A glutamate near the end of a helix, with a leucine and a glycine just after it, marks this site on an HTH marR-type domain-containing protein from Actinomycetes. The binder is a nanobody, numbered sequentially rather than by an antibody scheme.

Target sequence: MTTRAPADHASAPSQVPGTRPRLTGTGTSTGAGTVTGTAALAGERGPAPVPAAQARPSVLAGELRVAIGRSARRIRAERGEADLSEAQFGVLAALTAVGPMTPGALAEREHVRPPSMTRTVNSLVELGLVVKTGHPTDGRQITVALTSAGEAEVRETRRRRDAWLTRRLATLTSDERVLLVRAAELLRRIAAQ

Starting nanobody: EVQLVESGGGTVQPGGSLRLSCEVSGTDVDRSVAGWDRQAPGKQRELVATINRRGRIIYADSVKGRFAISRDKDKNTVYLEMNNLKPEDTAVYYCDVAFQIPGSPLSYQSWGQGTQVTVSS

Folding the sequences together gives this model.
């Protein structure tokens, strides 16, 4: 008998086949006749229980890193009409969130070197998605700002990504989606540090 | 100084066609990123189409297959061919260009004053 009982994080131990026992029709591991009231809950449905050892930070970190990386990569495969690289879209997203920025500020925010940011910004100027204008308080600096086409590209890219993700989420149970709401809150908190 | 003057708007029945023109002065239209936006009453301005210096074109989903953007270097003019017009296309249409200052990292976007398109039965 190799049926795995759900693990409840709060209390109930799972029995794994041990040699003490008779877990098959041949009489392996039948326990003596003590039955507890907790056995009456064995039929609940929901996400599979998670063993407590998998929740240890060192164990969870590896699994979470892989899961986040694969999910992020798949979401990024959904692109808007301009078919931008991740570096190009990152600039548009930053400008949407912050407003006009210098190339230096963009490079810092996107964690790239200034020559790489200059090339990315120039490619977006060529596409008509951004403009470079004079800095409002220092005429020797430039500011990068979205055009209306740049704003539309961000909206369309986000719409396509959300539409794809909505379709995938619809294949989950209601309990699984509630779990993901809580997980999203935790991930935002972890990333904010 | 860059100036843009739109023309060719008007009233048309659903299913009809119009051609908008945008005469550009002060910069070369084929060395600029040119485009059309529109704004309906009570709505936000939205992209209709752009064409970049290399001829790459982007259309809004709502106009794909019905509208065509082009430019004419000799006349320094940007066009928008609008076919199979629908009441939802009713708006003021604005021409725009984004251009770079020669020898400078700066670029600017300029807009025209707009031309009205009305689609009604």
């Amino acid at each position: 008998m190799t049926t795995r009982a759900p693990a409840d994080h709060a209390s109930a131990p799972s029995q794994v086949p041990g040699t003490r026992p008779r877990l098959t029709g041949t009489g392996t591991s039948t326990g003596a006749g003590t039955v507890t009231g907790t056995a009456a809950l064995a039929g609940e449905r929901g996400p599979a229980p998670v063993p407590a050892a998998q929740a240890r930070p060192s164990v969870l970190a590896g699994e979470l890193r892989v899961a986040i990386g694969r999910s992020a990569r798949r979401i990024r495969a959904e692109r808007g009409e301009a078919d931008l690289s991740e570096a190009q879209f990152g600039v548009l997203a930053a400008l949407t969130a912050v407003g006009p920025m210098t190339p230096g500020a963009l490079a810092e925010r996107e964690h790239v070197r200034p020559p790489s940011m200059t090339r990315t910004v120039n490619s977006l100027v060529e596409l008509g998605l951004v403009v470079k204008t004079g800095h409002p308080t220092d005429g020797r600096q430039i500011t990068v700002a979205l055009t209306s086409a740049g704003e539309a590209e961000v909206r369309e890219t986000r719409r396509r990504r959300d539409a794809w993700l909505t379709r995938r989420l619809a294949t989950l149970t209601s309990d699984e989606r509630v779990l993901l709401v809580r997980a999203a809150e935790l991930l935002r908190r972890i990333a904010a540090q | 100084e860059v100036q843009l003057v739109e023309s060719g708007g008007g009233t048309v029945q659903p299913g009809g066609s119009l051609r908008l023109s945008c005469e550009v002065s002060g910069t070369d239209v084929d060395r600029s990123v040119a485009g059309w936006d529109r704004q309906a009453p009570g709505k936000q301005r939205e992209l209709v189409a752009t064409i970049n210096r290399r001829g790459r074109i982007i259309y809004a989903d709502s106009v794909k297959g019905r509208f065509a953007i082009s430019r004419d270097k000799d006349k320094n003019t940007v066009y928008l061919e609008m076919n199979n017009l629908k009441p939802e296309d009713t708006a003021v249409y604005y021409c725009d260009v984004a251009f770079q200052i020669p020898g400078s990292p700066l670029s600017y976007q300029s807009w025209g004053q707009g031309t009205q398109v009305t689609v009604s039965s």

That glutamate, target Glu126, initially forms a salt bridge with Arg53 in the binder's CDR2 loop, while CDR3 lies along the target strand containing Lys132. All structures and binding effects here are computed, and only experiments could confirm them.

## Variant 1

Problem: What does N52Q/Y108K, in CDR2 and CDR3, do to the starting design?

Solution: It is predicted to be helpful and becomes the running best. Binder Gln52 packs against target Leu127, which the shorter asparagine only grazed, while Lys108 keeps little of the tyrosine's faint contact. Extra reach at 52 may help, but neither edit is isolated.

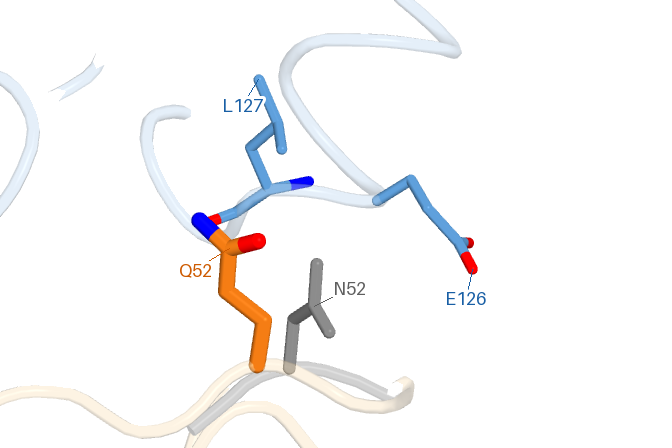
N52Q beside target Glu126 and Leu127, with the old side chain gray, the new orange and the target blue. The close-ups each come from a single predicted structure, whose polar contacts are dashed; the text follows the consensus of the predictions, so the two can differ.

## Variant 2

Problem: How does CDR3 take P105Y/S107V?

Solution: The pair is predicted to be very harmful, leaving no reliable binding pose. Binder Ser107 had hydrogen-bonded to the backbone of target Lys132, which Pro105 brushed. Losing the serine hydroxyl is a plausible cause, as is the tyrosine's bulk.

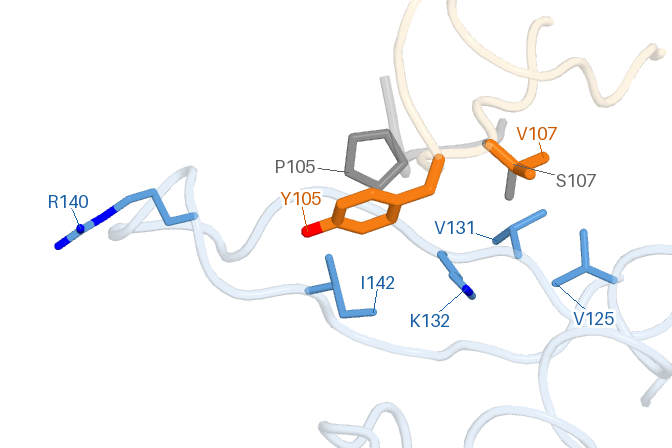
S107V and P105Y near target Val131, Lys132 and Ile142.

## Variant 3

Problem: What follows from R31K/V33A/I57K, across CDR1 and CDR2?

Solution: This is a better predicted binder, and all three edits carry forward. Binder Ala33 only skims target Leu127 and Gly128, where valine packed, and positions 31 and 57 have no stable contact before or after. The contacts do not explain the gain.

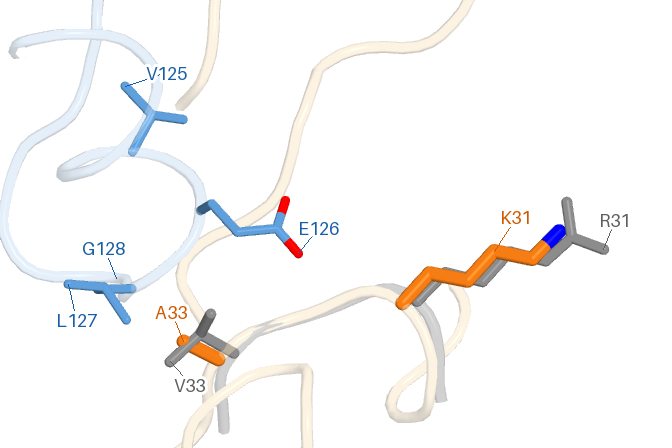
V33A and R31K with target Val125 through Gly128.

## Variant 4

Problem: How does I58G/A98S, in CDR2 and CDR3, compare?

Solution: It is a far poorer predicted binder, with no dependable placement. Binder Ile58 had rested against target Glu81 and Ala82, and Ala98 lightly met target Gly128. Glycine removes a packing side chain and may loosen the backbone, though serine could also contribute.

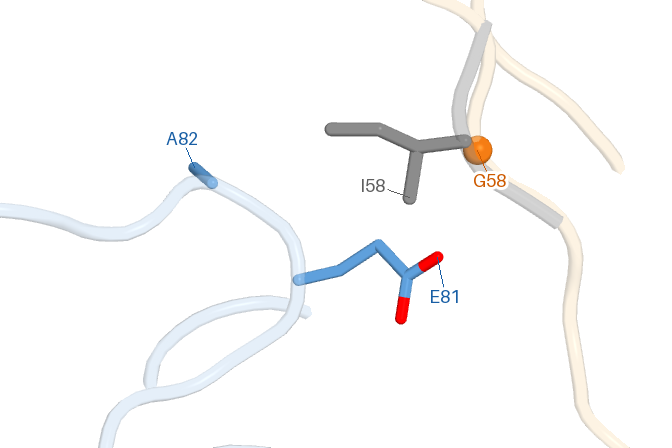
I58G beside target Glu81 and Ala82.

## Variant 5

Problem: What is the effect of R54Y/P105I/L106F?

Solution: It is predicted to be harmless but no improvement, so the running best stays. In CDR2, Tyr54 trades a salt bridge with target Glu126 for a hydrogen bond. In CDR3, both new residues keep their predecessors' packing, including on target Ile142, which may explain the tie.

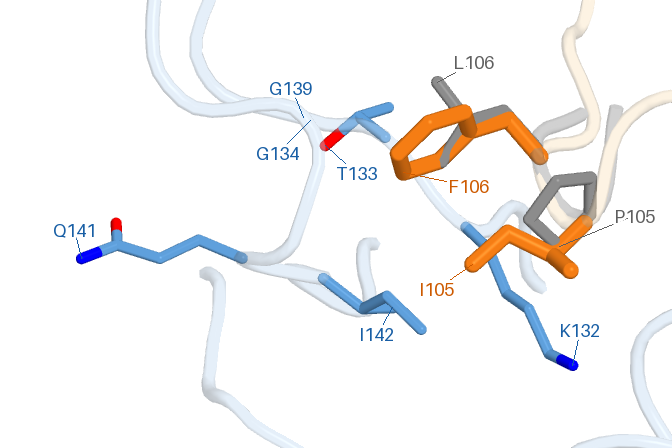
L106F and P105I near target Thr133, Gly134 and Ile142.

## Variant 6

Problem: Do the branched side chains of A33I/T50V/L106I suit the site?

Solution: Together they are predicted to be very harmful, and no clear pose emerges. Binder Leu106 had packed against target Thr133, Gly134 and Ile142, Ala33 skimmed target Leu127 and Gly128, and Thr50 lacked a consistent partner. Crowding at 33 or altered shape at 106 might be responsible.

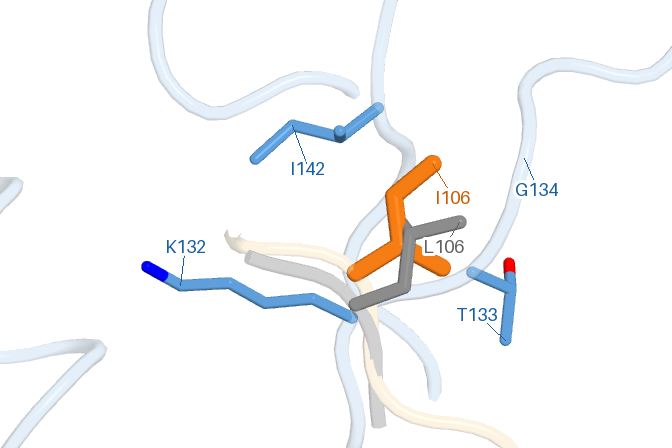
L106I with target Thr133, Gly134 and Ile142.

## Variant 7

Problem: What comes of S32N/Q52N/P105T, one edit in each CDR?

Solution: The result is a much poorer predicted binder. Binder Thr105 gives up proline's packing on target Ile142, while Asn52 still meets target Leu127 and position 32 remains without a steady contact. Losing proline's nonpolar, rigid ring is one possible reason.

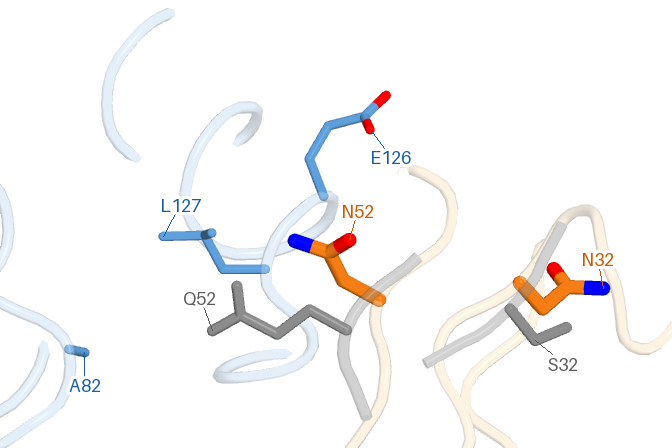
Q52N and S32N with target Ala82, Glu126 and Leu127.

## Variant 8

Problem: How do the larger side chains of I58Y/D96R/L106Y fare?

Solution: They are predicted to be harmful. Binder Tyr106 adds a hydrogen bond to the backbone of target Gly139, and Arg96 packs against target Ser148. However, binder Gln109 loses its bond to that serine, and Tyr58 drops isoleucine's contact with target Ala82. The losses may outweigh the gains.

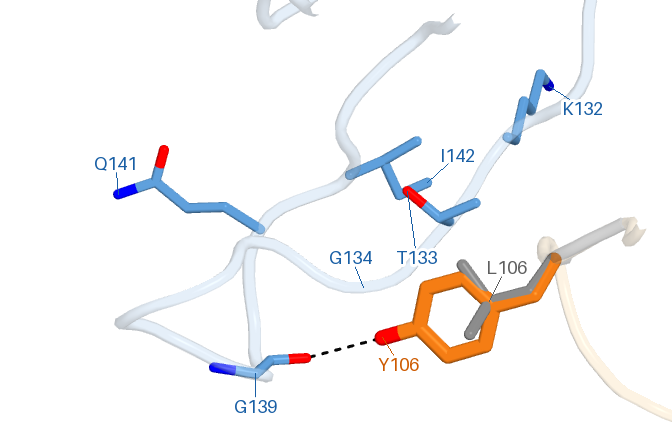
L106Y among target Thr133, Gly139 and Ile142.

## Variant 9

Problem: What happens with the aromatic rings of Q52Y/R53F/S107Y?

Solution: Predicted binding is far poorer, and the nanobody cannot be placed with confidence. The edits remove the charge that paired binder Arg53 with target Glu126 and the small serine bonded to target Lys132. They also add bulk where binder Gln52 met target Leu127. Any of these could matter.

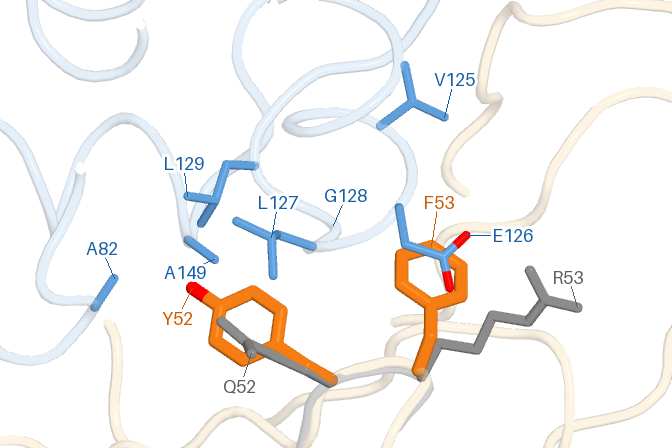
Q52Y and R53F, laid onto the earlier design's pose, near target Glu126 and Leu127.

## Variant 10

Problem: Where does R53K/R56N/A98T lead?

Solution: To a poorer predicted binder. Binder Lys53 keeps its charge but loses the salt bridge to target Glu126, and Asn56 loses arginine's bonds to the backbone of target Glu81 and Ala82. Binder Thr98 makes only glancing contacts. Arginine's reach may count in CDR2.

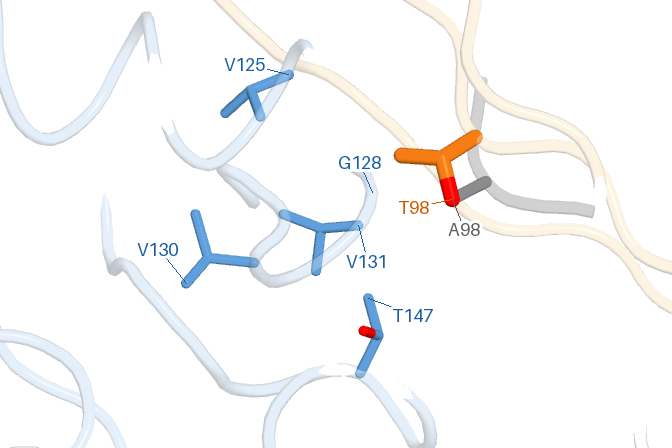
A98T near target Gly128, Val131 and Thr147.

## Variant 11

Problem: How does A33N/R54G/I58L affect the design?

Solution: It is predicted to be very harmful. Binder Asn33 gains a hydrogen bond to the backbone of target Val125, but Gly54 forfeits a salt bridge to target Glu126, and Leu58 lacks the packing on target Ala82. The new bond apparently cannot compensate.

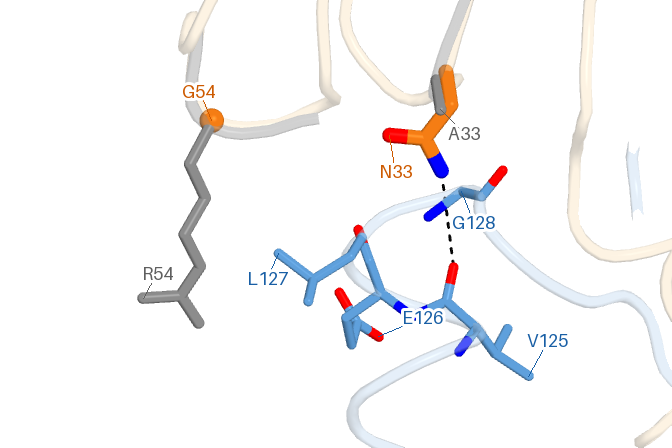
A33N and R54G beside target Val125, Glu126 and Gly128.

## Variant 12

Problem: What does I58N, a nonpolar-to-polar edit in CDR2, do alone?

Solution: It is predicted to be helpful and joins the running best. Isoleucine packed on target Glu81 and Ala82. Asparagine keeps the first, meets target Ala152 and Glu156, and hydrogen-bonds to target Glu153. A compact amide seems to suit this acidic patch, although contacts elsewhere also shift.

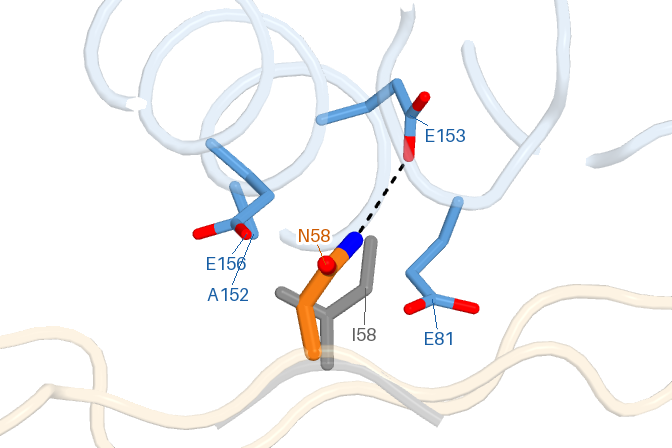
I58N near target Glu81, Glu153 and Glu156, with the old binder laid onto the new pose.

## Variant 13

Problem: Does removing a CDR3 side chain with K108G matter?

Solution: The edit is predicted to be neutral and is not kept. Either residue only brushes target Val131, suggesting that lysine contributes little directly. Some contacts elsewhere disappear, including binder Gln109's bonds to target Ser148, without evident cost.

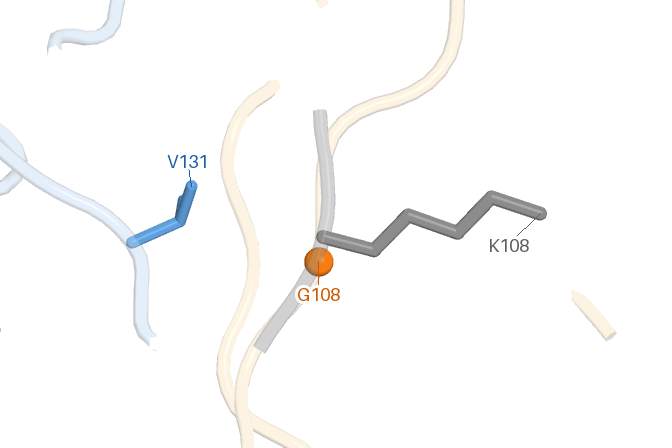
K108G beside target Val131.

## Variant 14

Problem: What should we expect from T50R/N58Q/D96L?

Solution: A far poorer predicted binder, in a different pose. Binder Thr50, Asn58 and Asp96 all contacted the target helix running from Ser148. Now Arg50 bonds to the backbone of target Leu127, Gln58 to that of target Ala82, and Leu96 has no lasting partner. Losing hold of the helix plausibly explains the drop.

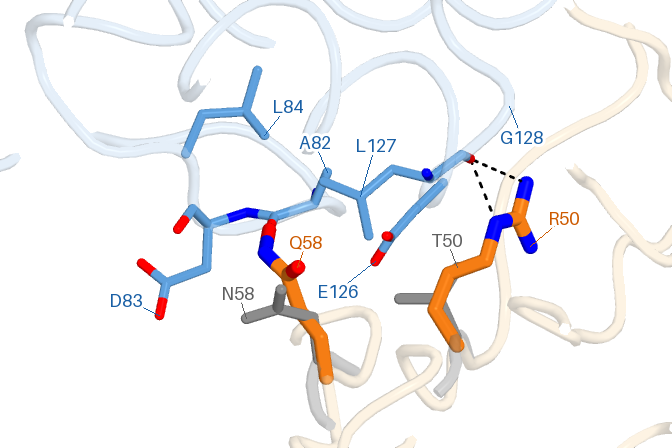
N58Q and T50R near target Ala82 and Leu127, with the old binder laid onto the new pose.

## Variant 15

Problem: How does D96Q, at the base of CDR3, perform?

Solution: This single edit is predicted to be very harmful. Glutamine still hydrogen-bonds to target Ser148, so that bond alone is not enough. Binder Ala33 and Leu47 lose some packing, and binder Asp61 sits near the like-charged target Glu156. Aspartate's length or charge may help seat the interface.

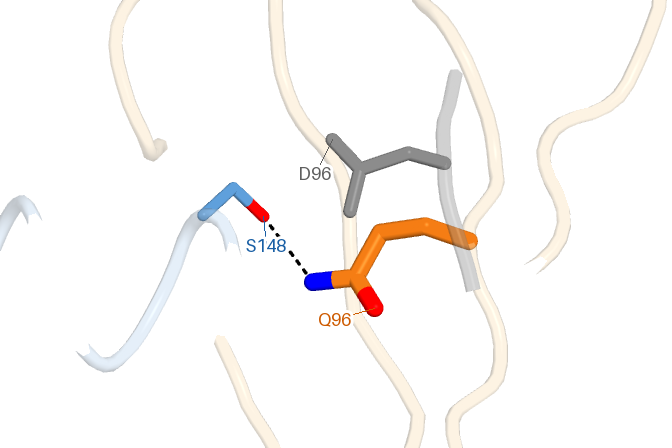
D96Q beside target Ser148.

## Variant 16

Problem: What does R53Y/L106I bring to CDR2 and CDR3?

Solution: It makes a much poorer predicted binder, without a trustworthy pose. Binder Arg53 had paired with target Glu126 and packed on target Leu127, while Leu106 lay against target Thr133 and Ile142. Tyrosine cannot form the salt bridge, but L106I also appears in variant 6, so either edit may be costly.

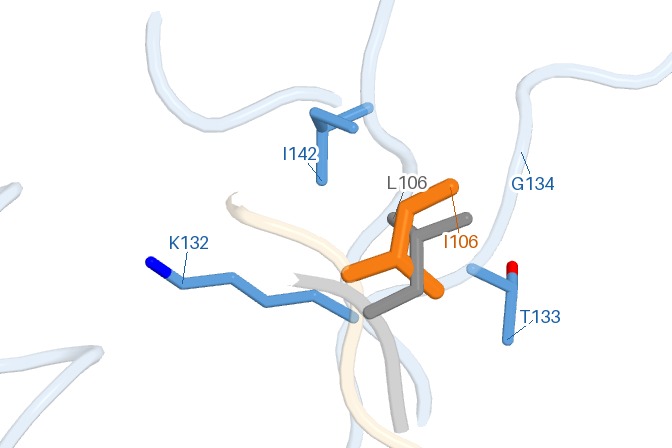
L106I near target Lys132, Thr133 and Ile142.

## What the target wants

The overall best is variant 12, a far better predicted binder than the start, carrying R31K/V33A/N52Q/I57K/I58N/Y108K.

Final sequence: EVQLVESGGGTVQPGGSLRLSCEVSGTDVDKSAAGWDRQAPGKQRELVATIQRRGRKNYADSVKGRFAISRDKDKNTVYLEMNNLKPEDTAVYYCDVAFQIPGSPLSKQSWGQGTQVTVSS

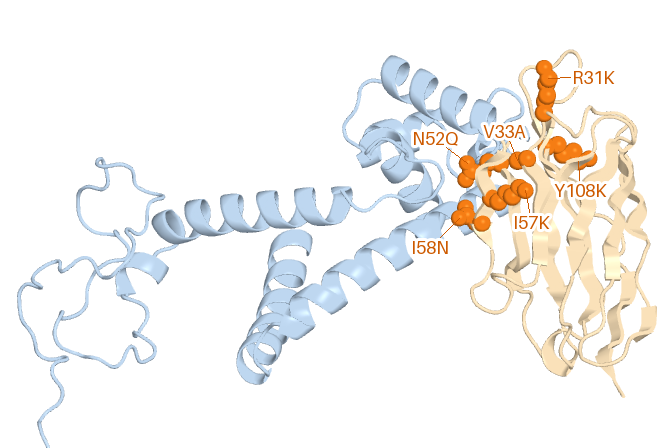
The final complex, with the target pale blue, the binder pale orange and side chains that differ from the start as orange spheres.

In CDR2, the predictions favor arginines at 53 and 54 to pair with target Glu126, and another at 56 to reach the backbone of target Glu81. Amides at binder positions 52 and 58 hydrogen-bond to target Glu153, with Asn58 the only gain traced to a single edit.

Against that same target helix, they favor binder Leu47 and a small Thr50 for packing, with Asp96 and Gln109 bonding to target Ser148. Along the target strands, they favor binder Ser107 for backbone bonds to target Lys132, and leucine, or perhaps phenylalanine, at 106 against target Thr133 and Ile142. Binder position 108 appears forgiving.

The predictions argue against glutamine at binder position 96. Less certainly, because the edits came in groups, they also discourage replacing Arg53 or Ser107, enlarging Ala33, and putting isoleucine at 106 or glycine at 54 or 58.